# Reading a Minibinder Against Ornithine Decarboxylase Antizyme, Substitution by Substitution

The target is ornithine decarboxylase antizyme from Agaricomycotina.

Target sequence: MEGVSAKWEGAVLALPGRERALYVDGAGVENVHLKECIVALLELADEHLSCTSLVICLPKAAPDLGEILHAMMYVGGQVVTRPPFPVAGEYILVGIGL

Starting binder: MTIKIGLKGINENVILVSIIFGENEELSFKPPALFMEDYPDLFKKKKGFEMNFEVEFDENDPEDKKKAKEEIKKFFKEFKKELEKLKQ

Structure prediction before any mutation:
């Protein structure tokens, strides 16, 4: 296997009146095995964290933004155009329903 | 392959998550930066817990993967107990 790890940091938020979702930071994530990581995160969020969606938070300045977006779209992700809270303009949210 | 999972319950609405796939790195807990700027009060600590998990397995061996999944399930069973305490 490759000599590089994938580290994901984030939070499960159960805001009143909002769906329970796992939000993860997409900055600095390596492109190799990205789809496998996203699938694993989806399983974790659904089966073990009782979330209804996974949301990846991406800085617009991320050097690999395009590749992350393509991987997300491939597994059914959609850009969140109406987030449940204000989002700073430096970020894009991509959500995947569970 | 190694999987590390860290869960840090901040309050009844927020659980910080750290997940590592592959080579060893250290678990760390950071909420996504967008939440810290817009919603600093969301992460105010109340009662909490912290749980860490690690498993190493051969990803090319289906039986080893199955055992790893069982260990992950046990970890999350304990997490659900801690989460229920946090809701009290």
């Amino acid at each position: 296997m490759e000599g590089v790890s994938a580290k994901w940091e984030g939070a499960v938020l159960a805001l009143p009146g909002r769906e329970r979702a796992l939000y993860v930071d997409g900055a600095g994530v390596e492109n190799v095995h990205l789809k496998e990581c996203i699938v694993a995160l989806l399983e974790l969020a659904d089966e073990h964290l009782s979330c209804t969606s996974l949301v990846i938070c991406l800085p617009k300045a991320a050097p690999d933004l395009g590749e992350i977006l393509h991987a997300m779209m491939y597994v059914g992700g959609q850009v969140v155009t109406r987030p449940p809270f204000p989002v700073a303009g430096e970020y894009i949210l991509v959500g995947i329903g569970l | 392959m190694t999987i590390k999972i860290g869960l840090k319950g901040i309050n009844e609405n927020v659980i910080l998550v750290s997940i590592i796939f592959g080579e060893n790195e250290e678990l760390s807990f950071k909420p996504p930066a967008l939440f810290m700027e817009d919603y600093p009060d969301l992460f105010k600590k109340k009662k909490g817990f912290e749980m860490n998990f690690e498993v190493e397995f051969d990803e090319n061996d289906p039986e080893d993967k199955k055992k790893a999944k069982e260990e992950i399930k046990k970890f999350f069973k304990e997490f659900k107990k801690e989460l229920e305490k946090l809701k009290q």

Every structure and every outcome below is a computer prediction; none of it has been measured in an assay.

## 1. p.Ser28Pro, p.Leu34Lys, p.Glu71Lys, p.Phe76Leu

In the starting binder, the first parent, loop residue Ser28 hydrogen-bonds to the target's Lys7 and Glu9. Leu34, also in a loop, packs against target Phe85, Val87 and Tyr91. On helix 1, Phe76 covers target Leu44, His48 and Leu49, while Glu71 makes no steady contact.

Together, the four substitutions are predicted to be damaging, and the parent stands. Pro28 only grazes Glu9, Lys34 has slight contact with Asp25 and Tyr91, and Leu76 keeps only His48. One likely factor is that a charged lysine is a poor replacement for leucine among nonpolar and aromatic neighbors.

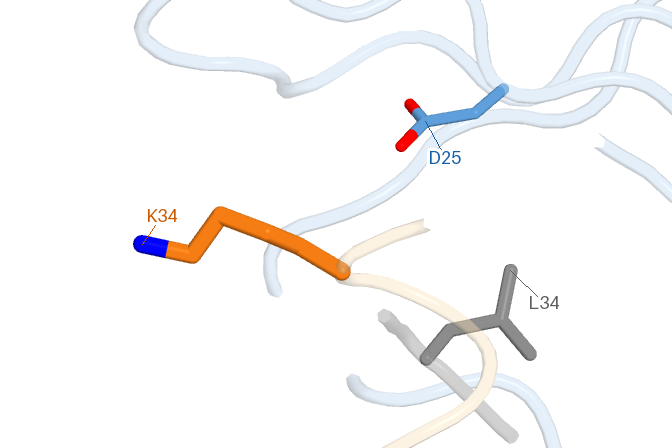
Close-up of p.Leu34Lys, with the old side chain in gray, the new one in orange and target residue Asp25 in blue. Throughout, dashed lines are the polar contacts of just the one model drawn; the discussion ignores those that don't recur across predictions.

## 2. p.Ile20Phe, p.Lys30Glu

Ile20 sits on strand 2 of the binder and packs against the target's Lys7. Lys30, in the following loop, lies along target Glu9.

This pair is predicted to diminish binding, so neither substitution is kept. Phe20 still covers Lys7, but Glu30 has no steady partner. Nearby, binder Phe21 loses Cys37, Pro32 loses Tyr23, and the hydrogen bond from Glu26's backbone to Lys7 disappears. Putting a negative charge near the target's Glu9 probably contributes, since like charges repel.

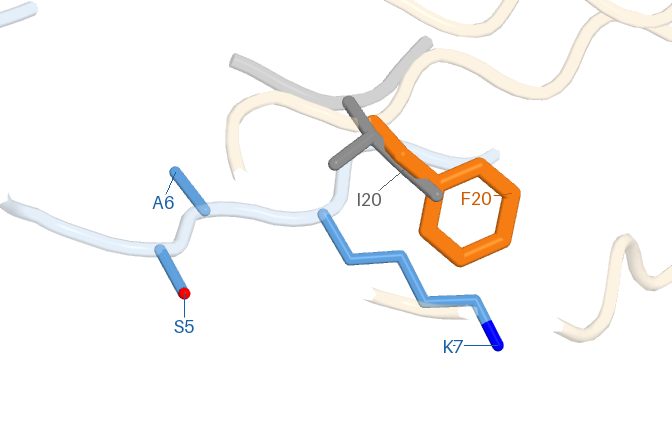
Close-up of p.Ile20Phe with target residues Ser5, Ala6 and Lys7.

## 3. p.Ile5Val, p.Phe21Met, p.Tyr39Phe, p.Phe79Ile

In the parent, strand 2 residue Phe21 pairs backbone to backbone with target Ala6, and its ring packs on Ala6, Trp8, Cys37, Ala40 and Leu41. Ile5, on strand 1, just reaches Leu44. Tyr39 in a loop rests on Phe85, and Phe79 on helix 1 rests on Leu49.

The set is predicted to be harmful, and the parent is unchanged. Met21 keeps the backbone pairing but touches only His33 and Cys37 with its side chain. Val5 loses its contact, Phe39 adds Leu15, and Ile79 moves to His48. The loss of the aromatic ring at position 21 is a plausible contributor, though four changes arrive at once.

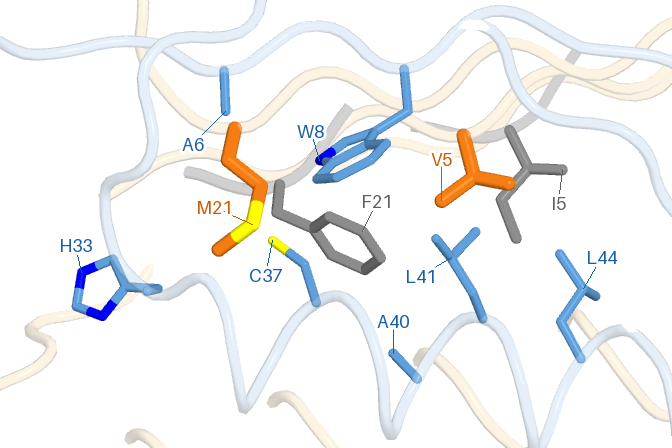
Close-up of p.Phe21Met and p.Ile5Val with target residues Ala6, Trp8, His33, Cys37, Ala40, Leu41 and Leu44.

## 4. p.Glu25Thr, p.Glu37Gln

Both residues are in loops with little contact in the parent: Glu25 brushes target Ser5 and Lys7, and Glu37 brushes Ala88.

The double variant is predicted to be tolerated, with binding about level with the parent, which stays in place. Thr25 makes the same light contacts as before. Gln37 gains a hydrogen bond to the target's Glu90, while binder Leu42 no longer packs on Leu13. The small effect fits two positions that carried little of the interface to begin with.

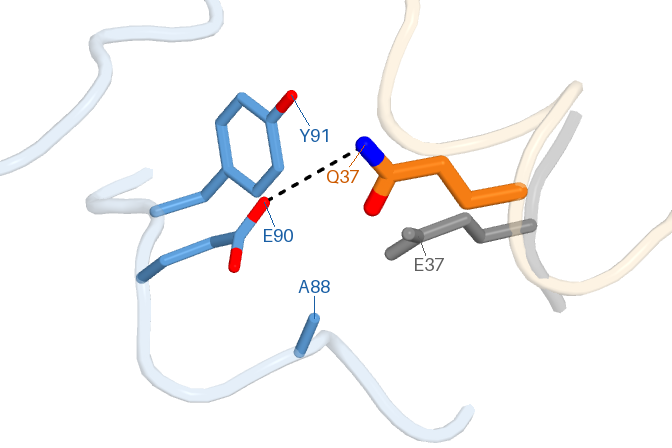
Close-up of p.Glu37Gln with target residues Ala88, Glu90 and Tyr91.

## 5. p.Glu25Thr, p.Phe43Leu

The same threonine is tried at position 25, now beside a substitution at Phe43, a loop residue that only skims target Ala11 and Leu13.

This variant too is predicted to be harmless, neither better nor worse to any clear degree, and it is not carried forward. Thr25 and Leu43 both end up without steady contacts. Elsewhere, the side chain of Asn13 gains a hydrogen bond to the backbone of Ala14, and Phe35 comes to rest on Ala11. Those gains may make up for the light contacts that are lost.

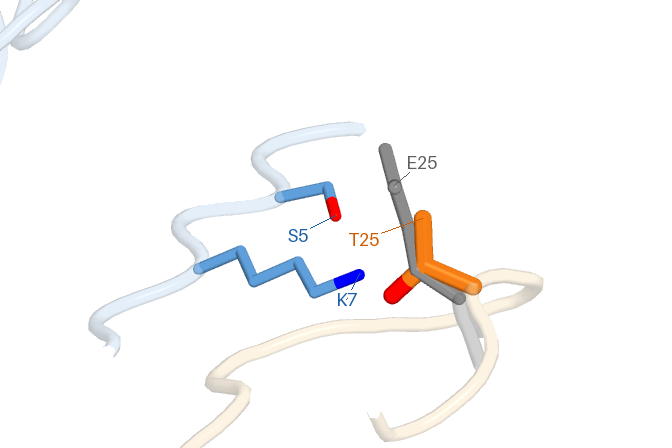
Close-up of p.Glu25Thr with target residues Ser5 and Lys7.

## 6. p.Ile15Val, p.Val17Thr

These two neighbors lie on strand 2, which runs along a strand of the target. Ile15 pairs backbone to backbone with Val12. Val17 does the same with Gly10 and also packs on Leu22.

The pair is predicted to be advantageous, and both substitutions enter the new parent. Val15 retains its pairing. Thr17 keeps both the pairing and Leu22, and its side chain adds a hydrogen bond to the backbone of Gly10. That extra bond, which valine's nonpolar side chain cannot make, is a reasonable explanation, although the two changes are not tested apart.

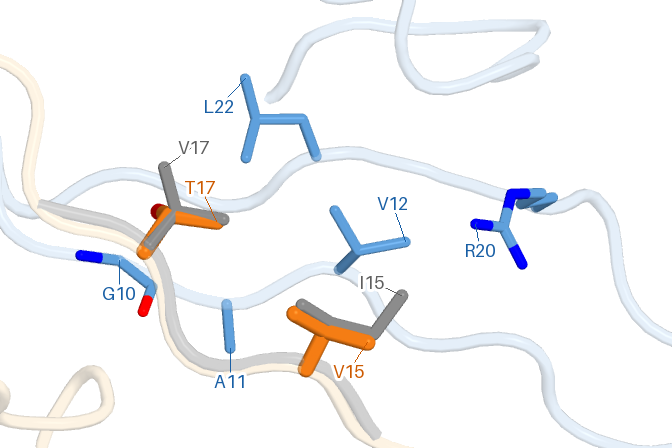
Close-up of p.Val17Thr and p.Ile15Val with target residues Gly10, Ala11, Val12, Arg20 and Leu22.

## 7. p.Phe35Leu, p.Tyr39Met

In the current parent, loop residue Phe35 packs on target Leu13, Tyr23 and Phe85, and Tyr39 packs on Phe85 as well.

Exchanging both aromatics is predicted to be tolerated, with no clear change, and the parent remains. Leu35 gives up Tyr23 but holds Leu13 and Phe85, and Met39 stays on Phe85. Both newcomers are still sizeable and largely nonpolar, which probably lets them serve this greasy patch.

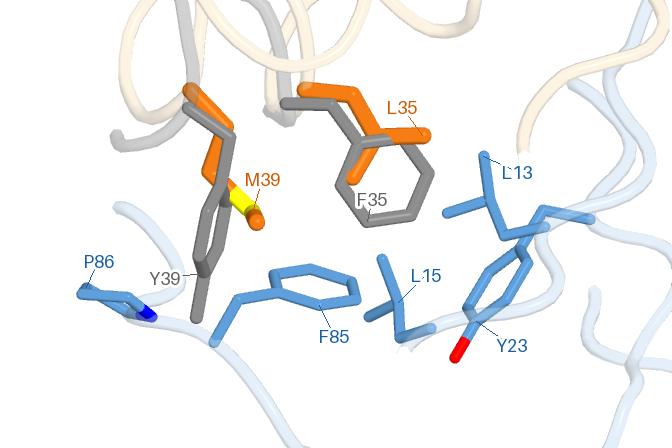
Close-up of p.Phe35Leu and p.Tyr39Met with target residues Leu13, Leu15, Tyr23, Phe85 and Pro86.

## 8. p.Leu7Ala, p.Asn13Leu

Leu7, on strand 1, barely reaches target Leu49. Asn13, in the loop before strand 2, pairs through its backbone with Ala14.

This variant is predicted to diminish binding strongly, so the parent stays. Leu13 keeps the backbone pairing, while Ala7 touches nothing steadily. Thr17 loses Leu22 and Phe79 loses Leu49, but there are gains too, including a salt bridge from binder Lys69 to target Glu43. The contacts do not account for so large a drop.

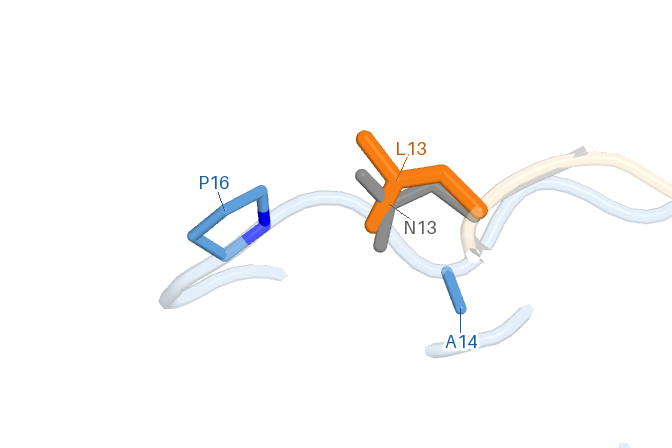
Close-up of p.Asn13Leu with target residues Ala14 and Pro16.

## 9. p.Phe21Trp, p.Phe29His, p.Phe35Leu, p.Phe76Tyr

Four aromatic residues change here. Phe21 packs on target Met1, Trp8, Cys37, Ala40 and Leu41 in this parent. Phe29 grazes Glu9, Phe35 covers Leu13, Tyr23 and Phe85, and Phe76 covers Leu44, His48 and Leu49.

The combination is predicted to be severely damaging and is dropped. Trp21 keeps its backbone pairing with Ala6 but packs only on Cys37 and Ala40. Tyr76 loses Leu49, Leu35 loses Tyr23, and His29 still just grazes Glu9. Tryptophan may be too large for the space that phenylalanine fills, but the four effects cannot be separated.

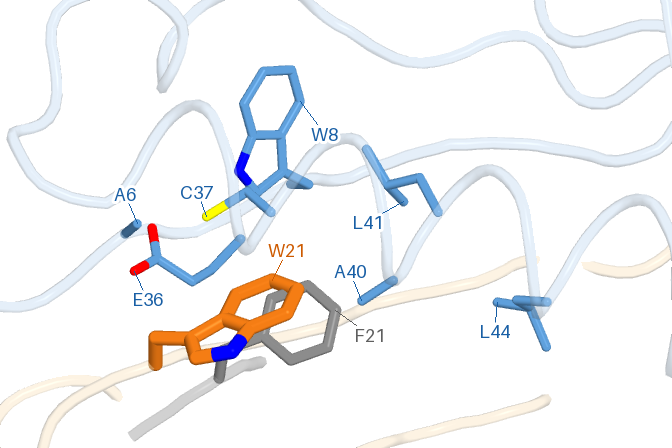
Close-up of p.Phe21Trp with target residues Ala6, Trp8, Glu36, Cys37, Ala40, Leu41 and Leu44.

## 10. p.Thr17Val, p.Ser18Pro, p.Ile20Val, p.Phe76Leu

Three of these lie on strand 2. Thr17 pairs with Gly10, adds its side-chain hydrogen bond there and packs on Leu22. Ser18 lightly touches Lys7, Trp8 and Glu9, and Ile20 covers Lys7. Phe76, on helix 1, packs on Leu44, His48 and Leu49.

Together they are predicted to be highly harmful, and none is kept. Val17 loses the side-chain hydrogen bond, Pro18 merely brushes Trp8 and Gly10, Val20 holds Lys7, and Leu76 retains only His48. Proline generally suits strands badly, which may be part of the cause.

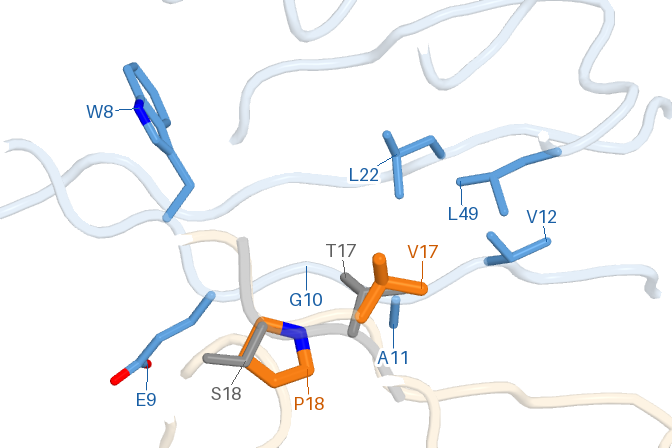
Close-up of p.Thr17Val and p.Ser18Pro with target residues Trp8, Glu9, Gly10, Ala11, Val12, Leu22 and Leu49.

## 11. p.Phe21Tyr, p.Tyr39Phe

This variant moves a hydroxyl group, in effect, from position 39 to position 21. The parent's Phe21 packs on Met1, Trp8, Cys37, Ala40 and Leu41 of the target, and Tyr39 on Phe85.

The swap is predicted to be damaging, and the parent holds. Tyr21 gains a side-chain hydrogen bond to the backbone of Ala40 but loses Cys37. Phe39 adds Pro86, and Leu42 loses Leu15. A polar hydroxyl may sit uneasily in the mostly nonpolar surroundings of position 21, even with a new hydrogen bond.

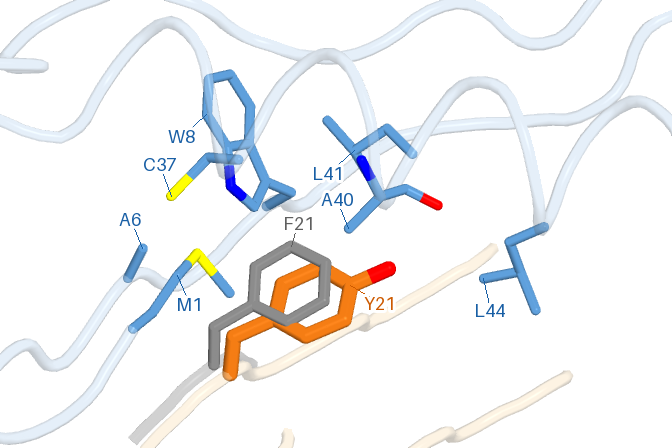
Close-up of p.Phe21Tyr with target residues Met1, Ala6, Trp8, Cys37, Ala40, Leu41 and Leu44.

## 12. p.Phe21Ala, p.Glu26Lys, p.Leu34Ile, p.Lys69Asp

Phe21 has the same broad packing as before. Glu26, in a loop, hydrogen-bonds through its backbone to target Lys7. Leu34 now packs on Cys57, Phe85 and Tyr91, and Lys69 on helix 1 has no steady contact.

The set is predicted to diminish binding greatly, so the parent is retained. Ala21 keeps its backbone pairing with Ala6 and nothing more. Lys26 barely meets Lys7, Ile34 keeps its neighbors and adds Leu93, and Asp69 remains without contact. Alanine is simply too small to replace the phenylalanine's packing, a likely but not isolated cause.

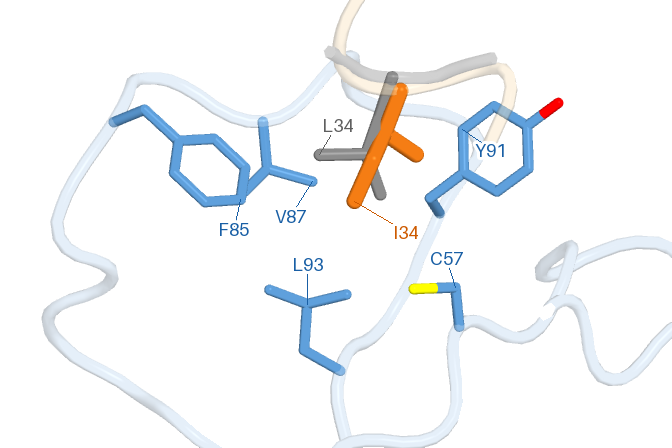
Close-up of p.Leu34Ile with target residues Cys57, Phe85, Val87, Tyr91 and Leu93.

## 13. p.Glu23Leu, p.Lys30Gln, p.Leu34Phe, p.Ile72Gln

Glu23, just after strand 2, hydrogen-bonds through its backbone to target Ser5. Lys30 grazes Glu9 and Gly10, Leu34 packs on Cys57, Phe85 and Tyr91, and Ile72 on helix 1 rests on His48.

The four together are predicted to boost binding, and all become part of the new parent. Phe34 keeps its old neighbors, adds Tyr23, Val24 and Asp25, and pairs backbone to backbone with Ala88. Leu23 packs on Ser5, Gln30 loses its contact, and Gln72 only skims Leu44 and His48. Thr17's side chain also gains a hydrogen bond to the backbone of Ala11. The larger aromatic at position 34 is the most visible gain, but its share is not isolated.

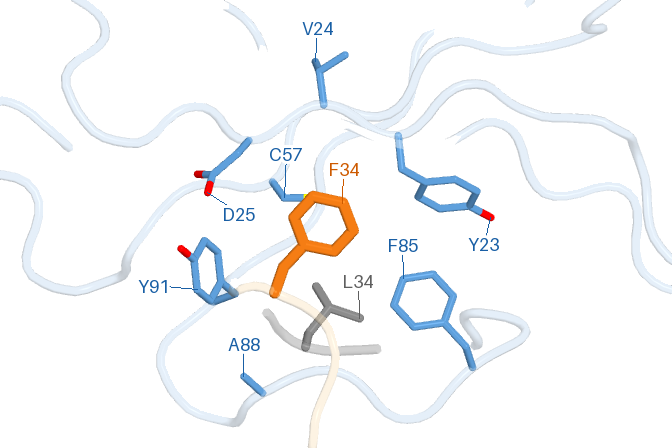
Close-up of p.Leu34Phe with target residues Tyr23, Val24, Asp25, Cys57, Phe85, Ala88 and Tyr91.

## 14. p.Met1Trp, p.Ser18Asn

The binder's Met1, at the start of strand 1, packs on the target's own Met1. Ser18 on strand 2 lightly touches Lys7, Trp8 and Glu9.

The pair is predicted to be harmful, and the parent is kept. Trp1 holds the target's Met1 and adds Val4, while Asn18 has the same light contacts as serine. However, binder Phe21 loses target Met1, and Glu26 loses its backbone hydrogen bond to Lys7. The bulky tryptophan may crowd its surroundings, though the contacts do not prove it.

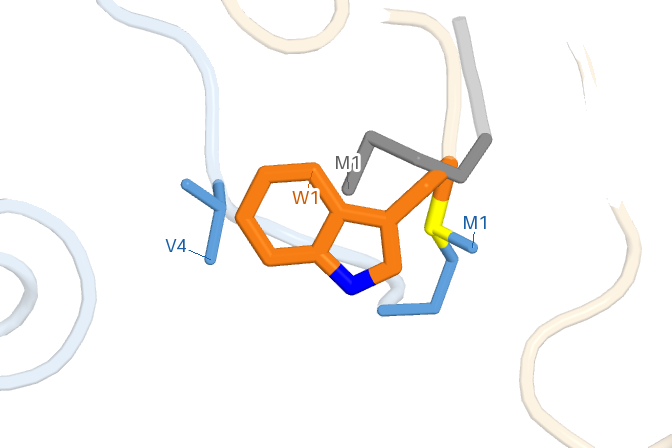
Close-up of p.Met1Trp with target residues Met1 and Val4.

## 15. p.Asn13Lys, p.Ser18Ala, p.Ile19Thr, p.Leu42Tyr

Asn13 pairs with Ala14 and packs on Leu15. Ser18 makes its usual light contacts. Ile19, on strand 2, pairs with Trp8 and packs on Leu41 and Leu44. Loop residue Leu42 rests on Leu15.

This variant is predicted to be strongly damaging and goes no further. Thr19 keeps the backbone pairing but loses both leucines. Lys13 adds Pro16, Ala18 just touches Trp8, and Tyr42 gains Phe85 and a side-chain hydrogen bond to the backbone of Pro84. Threonine, smaller and more polar than isoleucine, is probably a weak match for the two leucines.

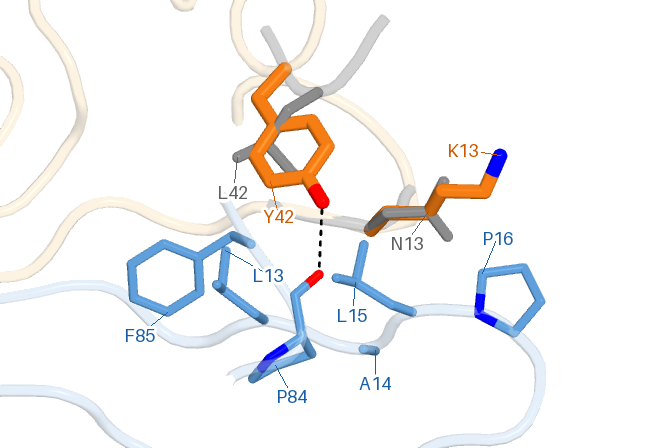
Close-up of p.Asn13Lys and p.Leu42Tyr with target residues Leu13, Ala14, Leu15, Pro16, Pro84 and Phe85.

## 16. p.Ile19Trp, p.Glu59Val

Ile19 returns, this time replaced by a large aromatic. Glu59, in a loop, uses its side chain to hydrogen-bond to the backbone of the target's Met1.

The double variant is predicted to be harmful, and the parent stays. Trp19 keeps Leu41 and Leu44 and adds Trp8 and Ala40, so it touches more than isoleucine did. Val59 has no steady contact, and Ile5 loses Leu44. The lost hydrogen bond, which valine's side chain cannot make, may explain part of the result.

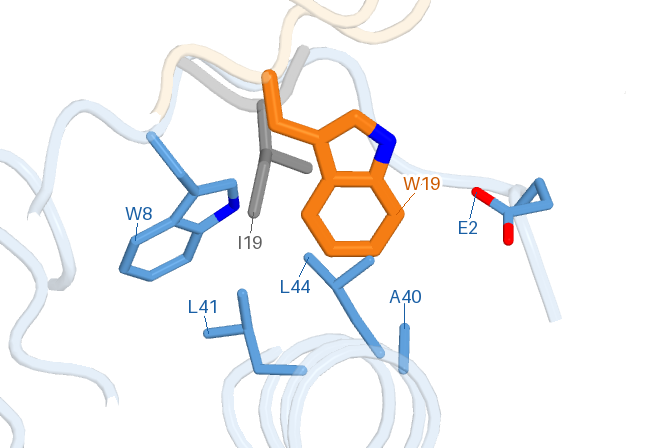
Close-up of p.Ile19Trp with target residues Glu2, Trp8, Ala40, Leu41 and Leu44.

## 17. p.Leu16Gln, p.Tyr39Leu

Leu16, on strand 2, barely meets target Gly10 and Ala11. Tyr39 packs on Pro86 in this parent.

The two substitutions are predicted to diminish binding, and neither is adopted. Gln16 and Leu39 touch the same target residues as their predecessors. Phe21 shifts, gaining Val4 and Leu44 but losing Met1, and the binder's Met1 also lets go of the target's. These contacts give no clear reason for the decline.

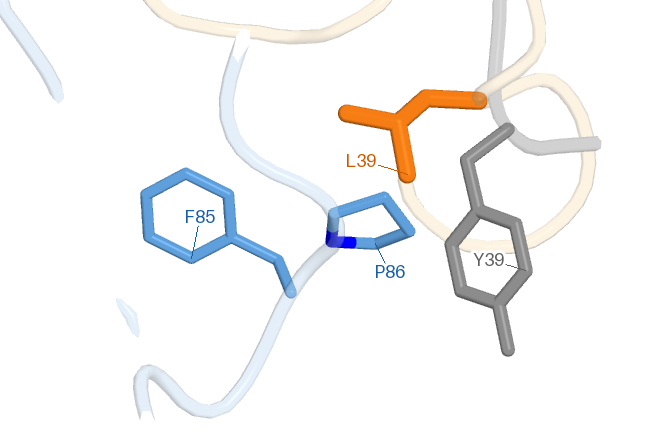
Close-up of p.Tyr39Leu with target residues Phe85 and Pro86.

## 18. p.Glu25Ser, p.Ala33Phe, p.Pro40Lys, p.Phe76Leu

Glu25 skims Lys7, Ala33 skims Asp25, Ala88 and Tyr91, and Pro40 has no steady contact; all three are loop residues. Phe76, on helix 1, packs on Leu44, His48 and Leu49.

The set is predicted to be severely harmful, so the parent remains. Phe33 now packs on Tyr91, Ser25 still skims Lys7, and Lys40 touches nothing steadily. Leu76 loses Leu49, Ile5 loses Leu44, and Thr17 loses its hydrogen bond to Ala11. Leucine's lack of an aromatic ring may weaken the helix contact, but it is one change of four.

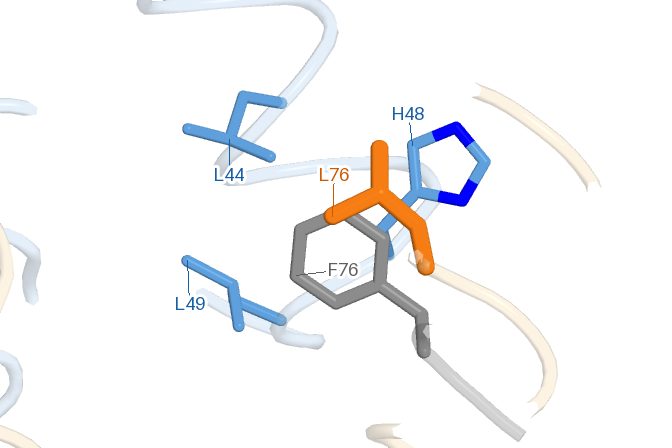
Close-up of p.Phe76Leu with target residues Leu44, His48 and Leu49.

## 19. p.Ile5Pro, p.Phe21Ala, p.Glu25Arg, p.Pro32Phe

Ile5 on strand 1 packs on Leu44, and Phe21 covers Met1, Trp8, Cys37, Ala40 and Leu41. Glu25 skims Lys7, and loop residue Pro32 packs on Gly10.

This combination is predicted to be profoundly damaging, and the parent is left as it was. The model does not settle on a reliable arrangement of the two proteins, so the new contacts cannot be read. Losing the large ring at position 21 would be expected to hurt, but the other three changes may matter as much.

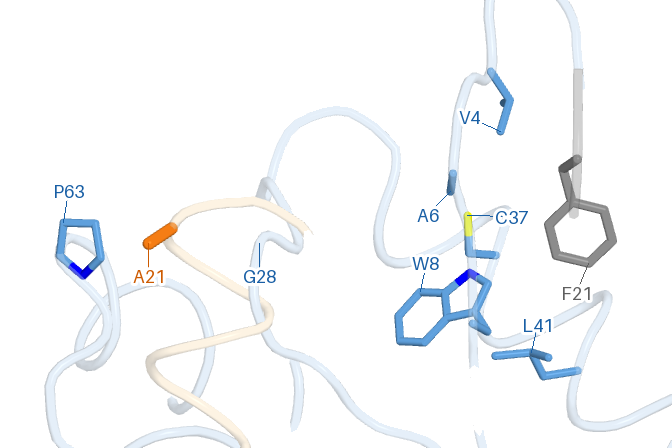
Close-up of p.Phe21Ala with target residues Val4, Ala6, Trp8, Gly28, Cys37, Leu41 and Pro63.

## The final design

The best design overall is the parent formed in trial 13. It carries p.Ile15Val, p.Val17Thr, p.Glu23Leu, p.Lys30Gln, p.Leu34Phe and p.Ile72Gln, and is predicted to bind far better than the starting binder.

Final binder: MTIKIGLKGINENVVLTSIIFGLNEELSFQPPAFFMEDYPDLFKKKKGFEMNFEVEFDENDPEDKKKAKEEQKKFFKEFKKELEKLKQ

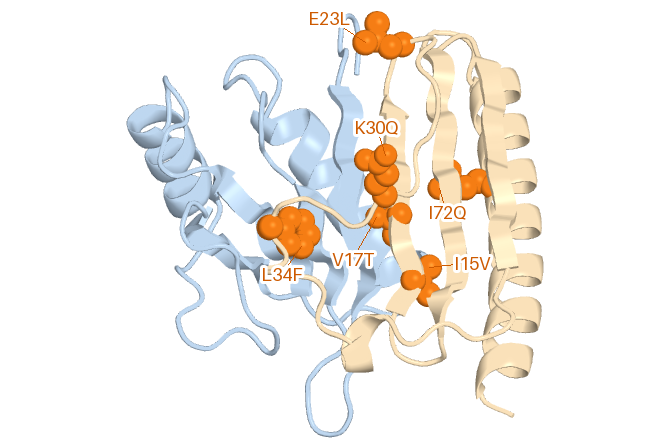
The whole final complex, with the target in pale blue, the binder in pale orange and the side chains that differ from the start shown as orange spheres.

## What this target wants from a binder

The predictions favor a binder strand that pairs with the target's strand from Trp8 to Val12. Within it, position 17 seems to suit threonine, which can pack on Leu22 while its side chain hydrogen-bonds to the target's backbone. Position 19 favors a nonpolar side chain against Leu41 and Leu44: isoleucine is the best seen, while threonine and tryptophan both appear in losing variants.

Position 21 favors phenylalanine. Methionine, tyrosine, tryptophan and alanine all occur in variants predicted to be worse, always with companions. Position 76 tells a similar story on the helix, where leucine and tyrosine appear only in losing sets. At position 34, phenylalanine comes with a gain, whereas lysine and isoleucine come with losses. It reaches a pocket of contacts around Tyr23, Cys57, Phe85 and Tyr91.

Some sites look forgiving. Threonine at 25, glutamine at 37 and leucine at 43 occur in variants predicted to be harmless. So do leucine at 35 and methionine at 39, although leucine at 35 also occurs in a strongly harmful set.

The predictions advise against shrinking the side chain at position 21, placing a charge at position 34, or putting proline in the binder's strands. Each of these warnings comes from combined substitutions, so each is a lead to test singly, not a settled rule.